Interviewer: One glutamate on the target, the PTS sugar transporter subunit IIB from Mediterraneibacter, meets both an asparagine and an arginine of this nanobody.

The target sequence: MQGRPVKILIACGSGIATSTLAAQGVREICEERGIEAVIQKSNMSEVMSKASQVDIVFTTNMYREELPVPLMSVTALITGIGEEAVKKKCGDLLEEVASKI

The starting nanobody: QVQLVESGGGVVQTGDSLMLSCTVSGHTSSILFMGWFRQTPRKQREFVAAITRGNGRTIYGNSVKGRFTVSRDNAKNMVYLRMNSLKPEDTAVYFCAVLSDVDELDNWGGSGSYWGQGTQVTVSS

Predicted starting complex, target first:
Amino acid sequence: MQGRPVKILIACGSGIATSTLAAQGVREICEERGIEAVIQKSNMSEVMSKASQVDIVFTTNMYREELPVPLMSVTALITGIGEEAVKKKCGDLLEEVASKI
Amino acid sequence: QVQLVESGGGVVQTGDSLMLSCTVSGHTSSILFMGWFRQTPRKQREFVAAITRGNGRTIYGNSVKGRFTVSRDNAKNMVYLRMNSLKPEDTAVYFCAVLSDVDELDNWGGSGSYWGQGTQVTVSS
């Protein structure tokens, strides 16, 4: 169904450790759902400029600007609090995005 | 209001294994991350490993990846560091730390962090 890997941007304000944990959680979701993906990391200041180059953006901070692609917070993947609900929402969104590419 | 006590340090030989333990007590409900740092006299404190309390995901410093394993027991409020294939350069004081603020995960220096007193690990050649 999917023609190419989903391009994912992970944006964090706290630096390398938070983006590493978020990417780990997103990779697990992709593996569980059978979704091929390529993950790129950035800081929050780069989100607007990089969003047009990816299919979906995940953040670990509040981001209030509109983007040309779907945006979702994945802080729960880092902290583990409320993670099951976020994993379901994240996986469903990734499947939807993958179906459109 | 959070207390940390490390144990398990000592003198070992190159190639040996050692396990450090850390008991965390006090007001622990807000703790999100538990981890290990190490310090030698001439270097800044180095990040070794951390584990998320809620989901068990782990992060390792590059110098220990593949040799050290961090784990935790949430029921006992303990965090562990298993150190395999020890080298003389692993000689340091090892500190247990906990963190309650996700925004400080990269620096552990703020008011949301608590630190133990450290335990000495010495690896002889």
């Amino acid at each position: 169904m999917q023609g190419r890997p989903v391009k994912i941007l992970i944006a964090c304000g706290s630096g390398i450790a938070t983006s590493t944990l978020a990417a780990q959680g997103v990779r697990e979701i992709c593996e569980e759902r059978g979704i091929e993906a390529v993950i790129q990391k950035s800081n929050m200041s780069e989100v607007m400029s990089k969003a047009s180059q990816v299919d979906i953006v995940f953040t670990t901070n509040m981001y209030r600007e509109e983007l040309p692609v779907p945006l979702m917070s994945v802080t729960a993947l880092i902290t583990g609090i409320g993670e099951e609900a976020v994993k379901k929402k994240c996986g469903d969104l990734l499947e939807e995005v993958a179906s459109k590419i | 209001q959070v207390q940390l006590v490390e144990s398990g340090g000592g003198v070992v030989q190159t190639g040996d294994s050692l396990m450090l333990s850390c008991t965390v007590s006090g007001h622990t409900s807000s703790i999100l991350f538990m981890g290990w740092f190490r310090q030698t006299p001439r270097k800044q404190r180095e990040f070794v490993a951390a584990i998320t309390r809620g989901n068990g995901r782990t992060i390792y410093g590059n110098s220990v990846k593949g040799r050290f394993t961090v784990s935790r027991d949430n029921a006992k409020n303990m965090v562990y560091l298993r150190m395999n294939s020890l080298k003389p350069e692993d000689t340091a004081v090892y500190f247990c730390a906990v963190l309650s603020d996700v925004d400080e995960l990269d620096n552990w220096g703020g008011s949301g962090s608590y630190w133990g007193q450290g335990t000495q690990v010495t690896v002889s050649s």

Which residue is it?

Designer: E83, numbering sequentially along each chain, without an antibody scheme. All structures and binding effects here are predicted, not measured. The starting design is the current lead.

Interviewer: Binder F33 rests against target I78, I59 against target A17 and L21, and L105 against target A17 and T18. How do you classify F33E+I59L+L105D?

Designer: Strongly detrimental to predicted affinity, with no reliable pose. Putting carboxylates against largely nonpolar surface is probably costly.

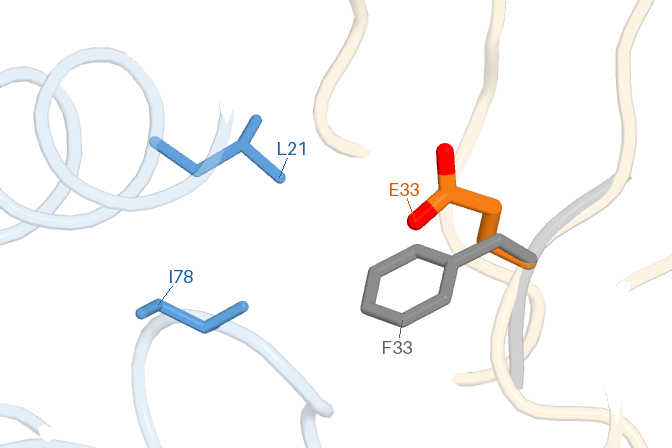
F33E, overlaid on the earlier pose near target L21 and I78, with the old side chain gray, the new one orange and target residues blue. These views use one predicted model apiece and draw its polar contacts as dashes; the discussion ignores those that don't recur across predictions.

Interviewer: Is F33Y alone, at that contact with target I78, worse at binding than the current lead?

Designer: Yes, it is predicted to be worse, and its placement is uncertain. The added hydroxyl may be hard to accommodate in this background.

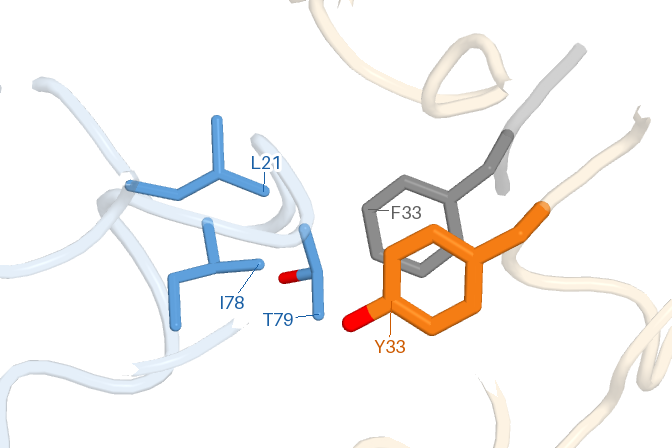
F33Y beside target L21, I78 and T79.

Interviewer: In CDR2, N55 touches target G80 and hydrogen-bonds to E83 and the L77 backbone. R57 bonds to that backbone too, forming salt bridges with target E28 and E83 near the like-charged K87. Would you expect N55D+R57G to help?

Designer: No, it should greatly hinder engagement. No dependable pose emerges, plausibly because a positive charge disappears and a negative one arrives beside the target's glutamates.

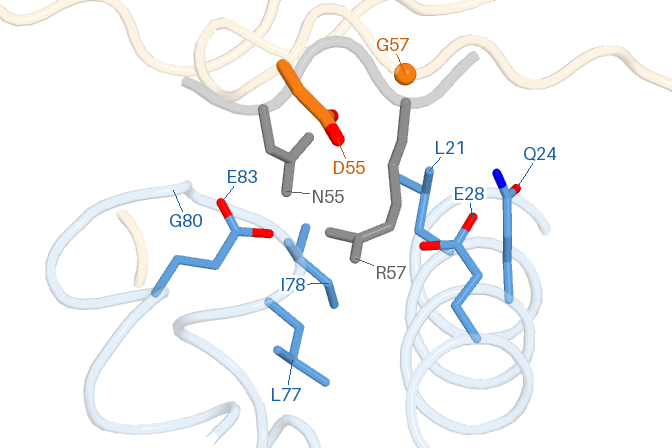
N55D+R57G with target E28, L77 and E83.

Interviewer: What do you predict for R57P alone, replacing that salt-bridging arginine?

Designer: Complex formation is predicted to be strongly disfavoured, with the pose unresolved. Proline cannot pair with the glutamates and may also distort the loop.

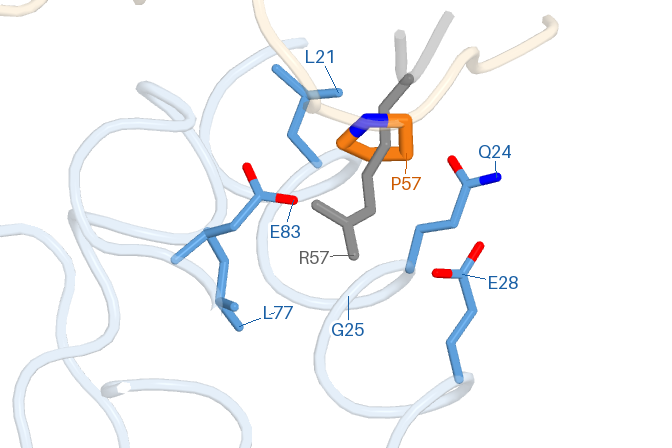
R57P with target E28, L77 and E83.

Interviewer: In CDR3, D106 lies against target G15 and A17 and hydrogen-bonds to the backbone of I16 and A17. How do you classify F33W+D106F, which also changes the ring on target I78?

Designer: Strongly detrimental in the prediction, without a trustworthy pose. Aspartate suits the exposed backbone NH groups at a helix's start, which phenylalanine cannot cap. Tryptophan's bulk may contribute.

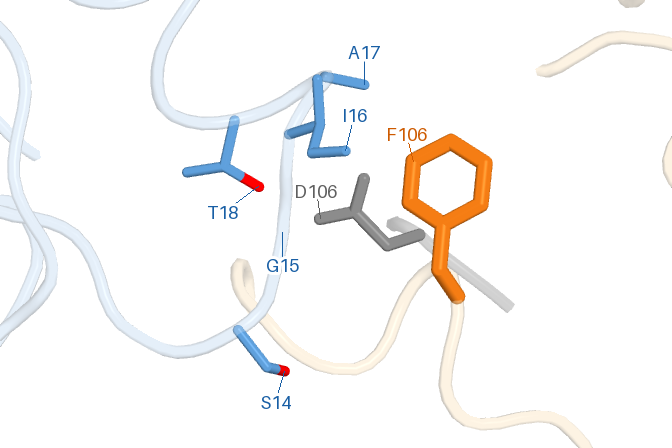
D106F by target G15, I16 and A17.

Interviewer: N55K+R57Y+I59Y changes both partners of target E83 and the contact with target A17 and L21. Is it worse?

Designer: Yes, predicted binding is worse, and the arrangement is uncertain. Lysine might partly replace the lost charge, though probably not arginine's geometry.

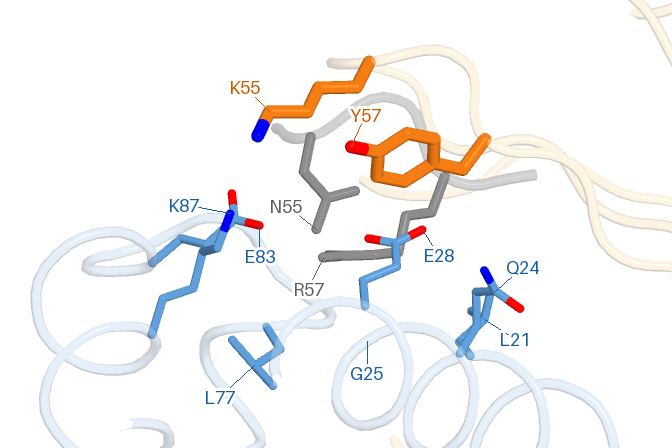
R57Y and N55K near target E28, L77 and E83.

Interviewer: Should R57P+D106G help, replacing the partners of the target's glutamates and its I16 and A17 backbone?

Designer: No, it should hinder engagement severely, and the model cannot place it reliably. R57P does that alone, so glycine's share is unknown.

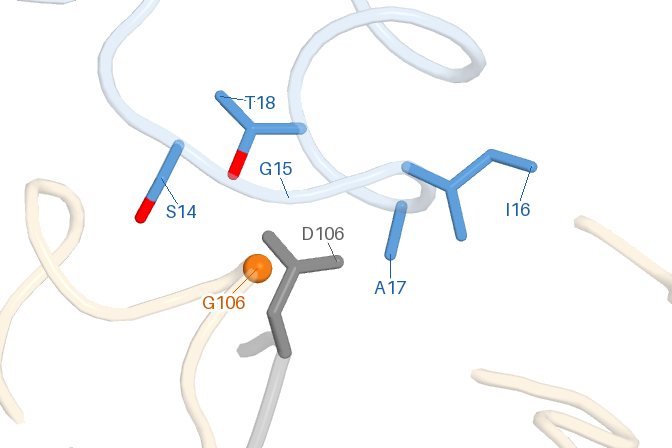
D106G by target G15, I16 and A17.

Interviewer: What do you predict for I59L alone, where isoleucine meets target A17 and L21?

Designer: Complex formation is predicted to be favoured, and this becomes the current lead. Leucine keeps those contacts and adds target T20. Branching farther from the backbone seems to fit this helix face better.

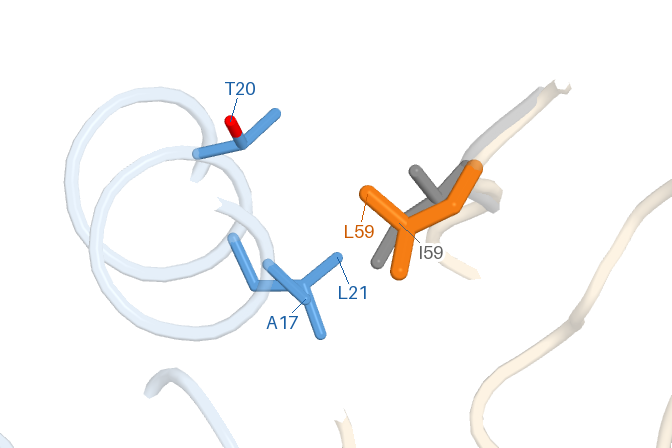
I59L against target A17, T20 and L21.

Interviewer: Binder T52 touches target T79, L59 covers that helix face, and D106 caps the helix. How do you classify T52D+L59Y+D106S?

Designer: Strongly detrimental to modelled affinity, with no settled pose. A buried charge, an oversized ring or a weakened cap could each be responsible.

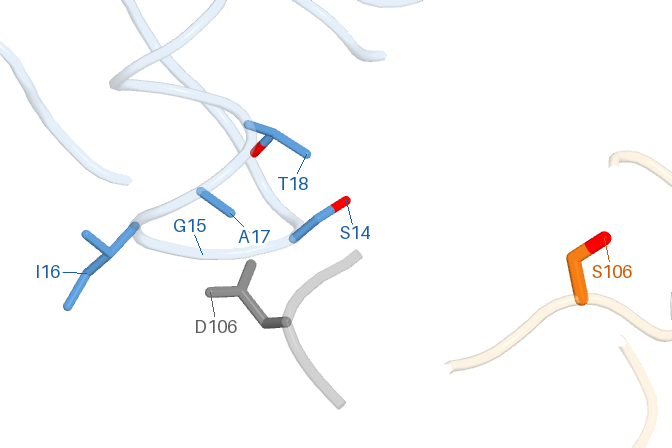
D106S, overlaid on the earlier pose, near target G15, I16 and A17.

Interviewer: Is L59Y+D106T worse, changing just those two contacts around target A17?

Designer: Yes, far worse by prediction, and the pose is doubtful. Threonine can accept hydrogen bonds but lacks aspartate's charge, while tyrosine may crowd the helix.

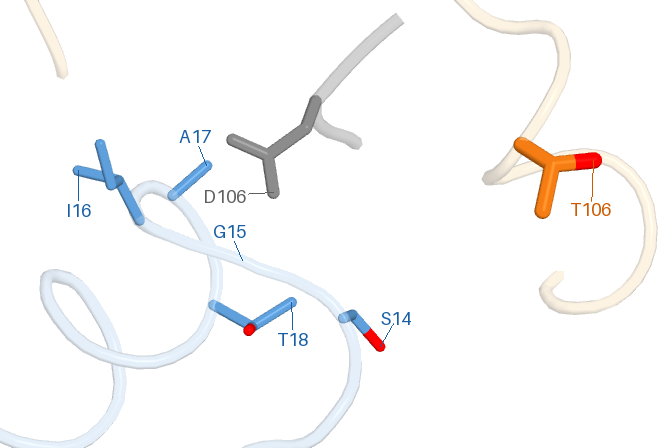
D106T, overlaid on the earlier pose, near target G15, I16 and A17.

Interviewer: Would R57L+L105F+D106N help? It changes the salt bridges, the contact with target A17 and T18, and the cap.

Designer: No, it should greatly hinder engagement, and no convincing pose appears. Asparagine keeps roughly aspartate's shape, but both charged anchors are neutralized, which likely matters.

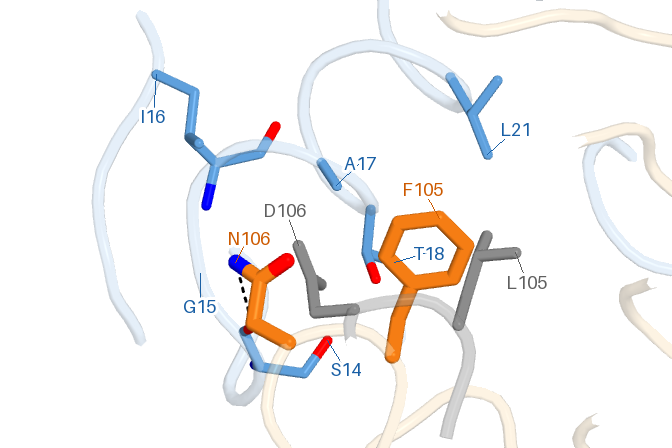
D106N and L105F near target I16, A17 and T18.

Interviewer: What about T52N+N55W+L105I, at the contacts with target T79, with L77, G80 and E83, and with A17 and T18?

Designer: Complex formation is predicted to be heavily disfavoured, leaving the placement unclear. Tryptophan probably cannot reproduce the small amide's hydrogen bonds, though its effect isn't isolated.

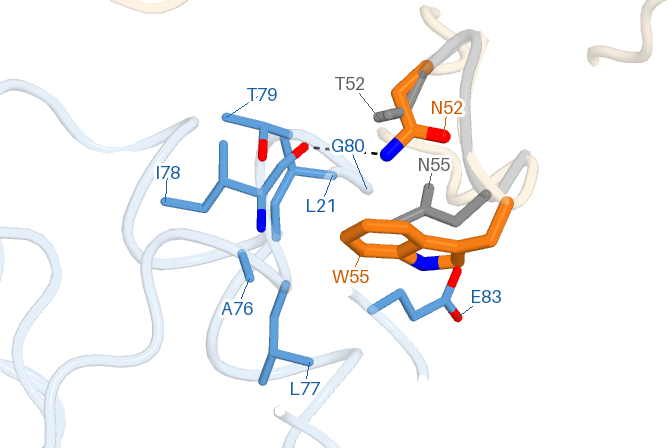
N55W and T52N near target L77, T79 and E83.

Interviewer: Binder V102 sits against target I78 and T79 in the current lead. How do you classify R57N+V102H, which also replaces the salt-bridging arginine?

Designer: Strongly detrimental, as computed, with no firm pose. Asparagine is probably too short and neutral to span the glutamates, and histidine may suit the nonpolar contact poorly.

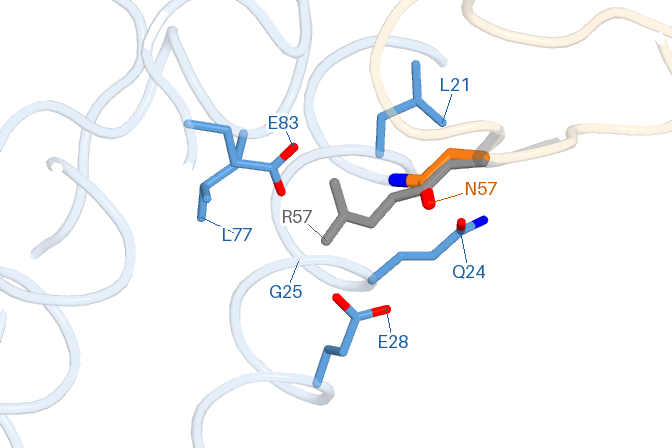
R57N, overlaid on the earlier pose, near target E28, L77 and E83.

Interviewer: Binder L32 touches target T79 and I81. Is L32M+N55T+L59I worse, given that it also changes a partner of target E83 and restores isoleucine beside A17 and L21?

Designer: Yes, it is predicted to be far worse, with an unreliable pose. It undoes the leucine gain, and threonine may fall short of asparagine's hydrogen-bond partners.

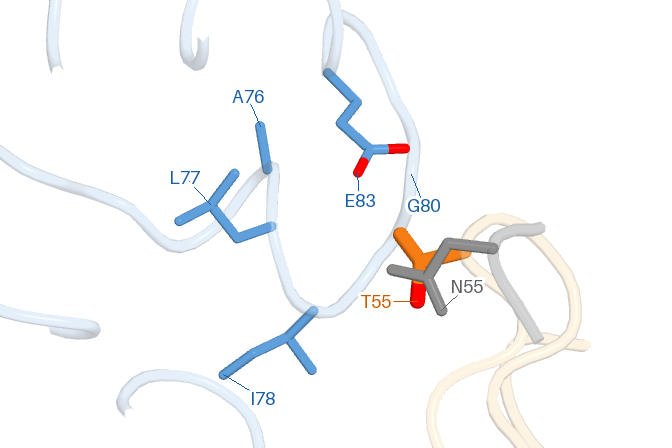
N55T near target L77, G80 and E83.

Interviewer: The backbone of binder T58 hydrogen-bonds to target Q24. Would T58S+L105V+D106F help, changing it along with both CDR3 contacts at target A17?

Designer: No, it should hinder engagement badly, and the pose is undetermined. Serine could keep a backbone bond, so the lost cap and shorter side chain at 105 are likelier causes.

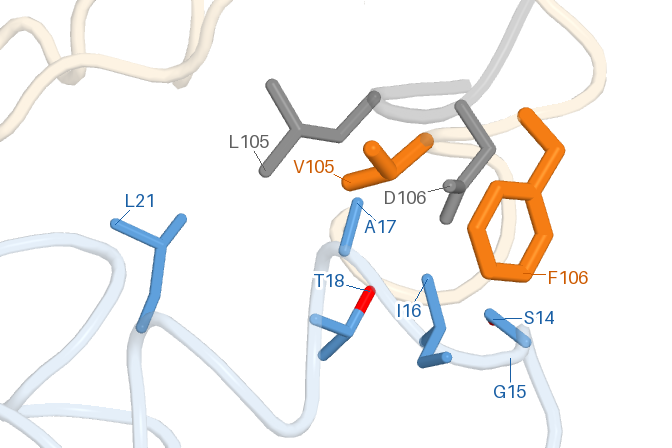
D106F and L105V near target I16, A17 and T18.

Interviewer: Binder T52 touches target T79, while D101 has no lasting target contact. What do you predict for T52V+D101S?

Designer: Complex formation is predicted to be favoured, so both replacements enter the current lead. V52 keeps target T79 and reaches L21, although binder V102 loosens from T79. Exchanging a hydroxyl for a methyl plausibly suits the nonpolar patch. S101 makes no persistent contact either, but an indirect contribution remains possible.

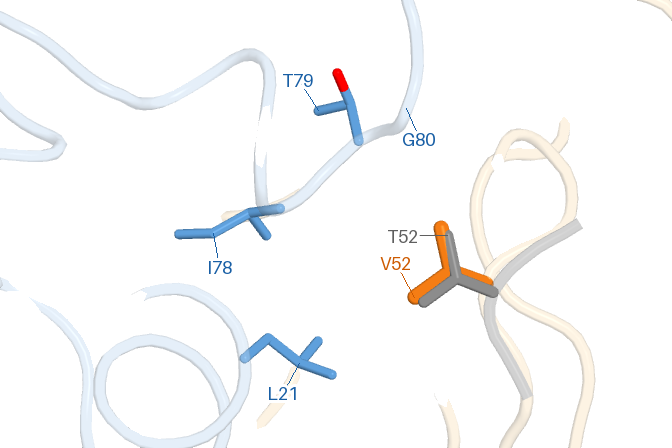
T52V between target L21 and T79.

Interviewer: Binder F33 rests on target I78, G54 grazes target T79 and G80, and V102 now only brushes target S14, T18, I78 and T79. How do you classify F33Y+G54F+V102I?

Designer: Enhancing, by prediction, and all three join the current lead. Y33 stays against target I78 and hydrogen-bonds to its backbone. F54 covers target G80 and I81, I102 restores packing on T79, and binder R57 gains contact with target G25. Fuller coverage probably helps, but no replacement earns the credit separately. F33Y alone was unfavourable earlier, so it either depends on its surroundings or is carried by the others.

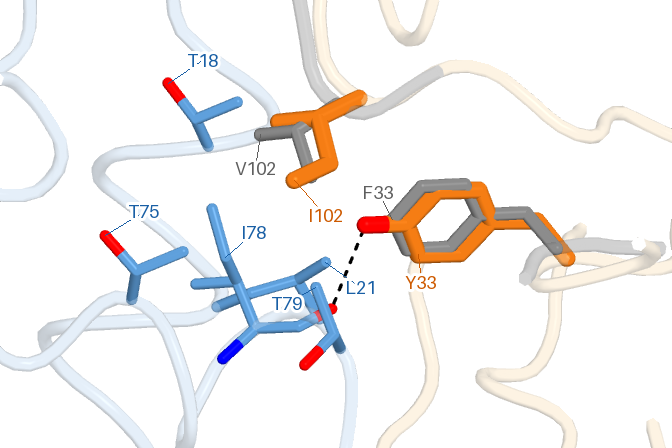
V102I and F33Y near target I78 and T79.

Interviewer: Is F54Q+T58I+L59A worse? It changes the ring on target G80 and I81, the residue bonded to Q24, and the leucine on A17, T20 and L21.

Designer: Yes, far worse in predicted binding. Q54 keeps target G80 but loses I81, and binder L32 loses target T79. I58 retains the backbone bond and A59 has leucine's neighbours. Binder F47 gains target I16 and A17, and V52 gains target I78. I infer that less nonpolar surface is buried despite those additions, though the contacts explain the drop only partly.

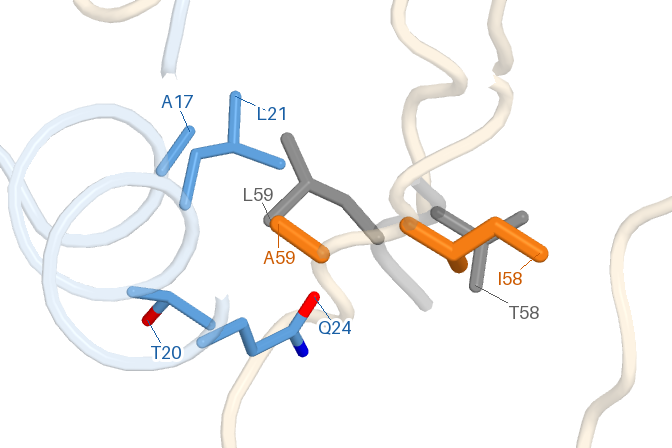
L59A and T58I along target A17, T20, L21 and Q24.

Interviewer: Which design comes out best overall?

Designer: The one carrying F33Y+T52V+G54F+I59L+D101S+V102I. It is predicted to bind far better than the start, with a confidently modelled interface.

Its sequence: QVQLVESGGGVVQTGDSLMLSCTVSGHTSSILYMGWFRQTPRKQREFVAAIVRFNGRTLYGNSVKGRFTVSRDNAKNMVYLRMNSLKPEDTAVYFCAVLSSIDELDNWGGSGSYWGQGTQVTVSS

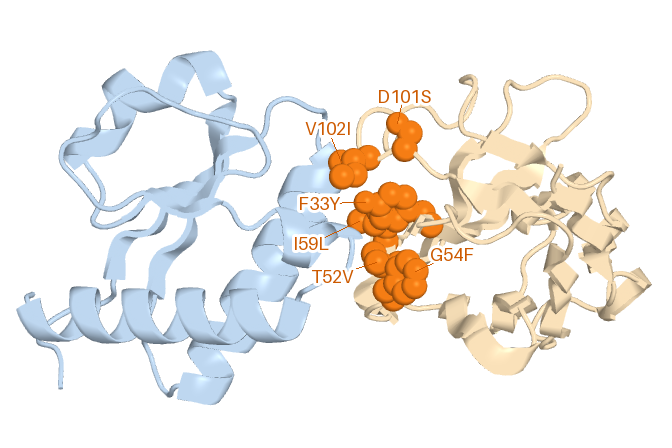
The final complex, with the target pale blue, the binder pale orange and side chains that differ from the start as orange spheres.

Interviewer: What does this target want from a binder?

Designer: The predictions favour polar anchors flanking a nonpolar centre. On one side, binder R57 bridges target E28 and E83, while the small amide of N55 bonds to E83 and the L77 backbone. On the other, binder D106 caps the target backbone at I16 and A17. Every variant altering these fares worse, although only 57 is changed in isolation.

Between them, the predictions favour aliphatic binder side chains: leucine at 59 on target A17, T20 and L21, valine at 52 on L21 and T79, and leucine at 105 on A17 and T18. Binder L32, F54 and I102 cover the target's T79 to I81 stretch, and Y33 can bond to its I78 backbone in that company. They argue against removing the anchors' charges, putting carboxylates on the nonpolar patch, or using tyrosine or alanine at 59, though most of those warnings rest on combined replacements.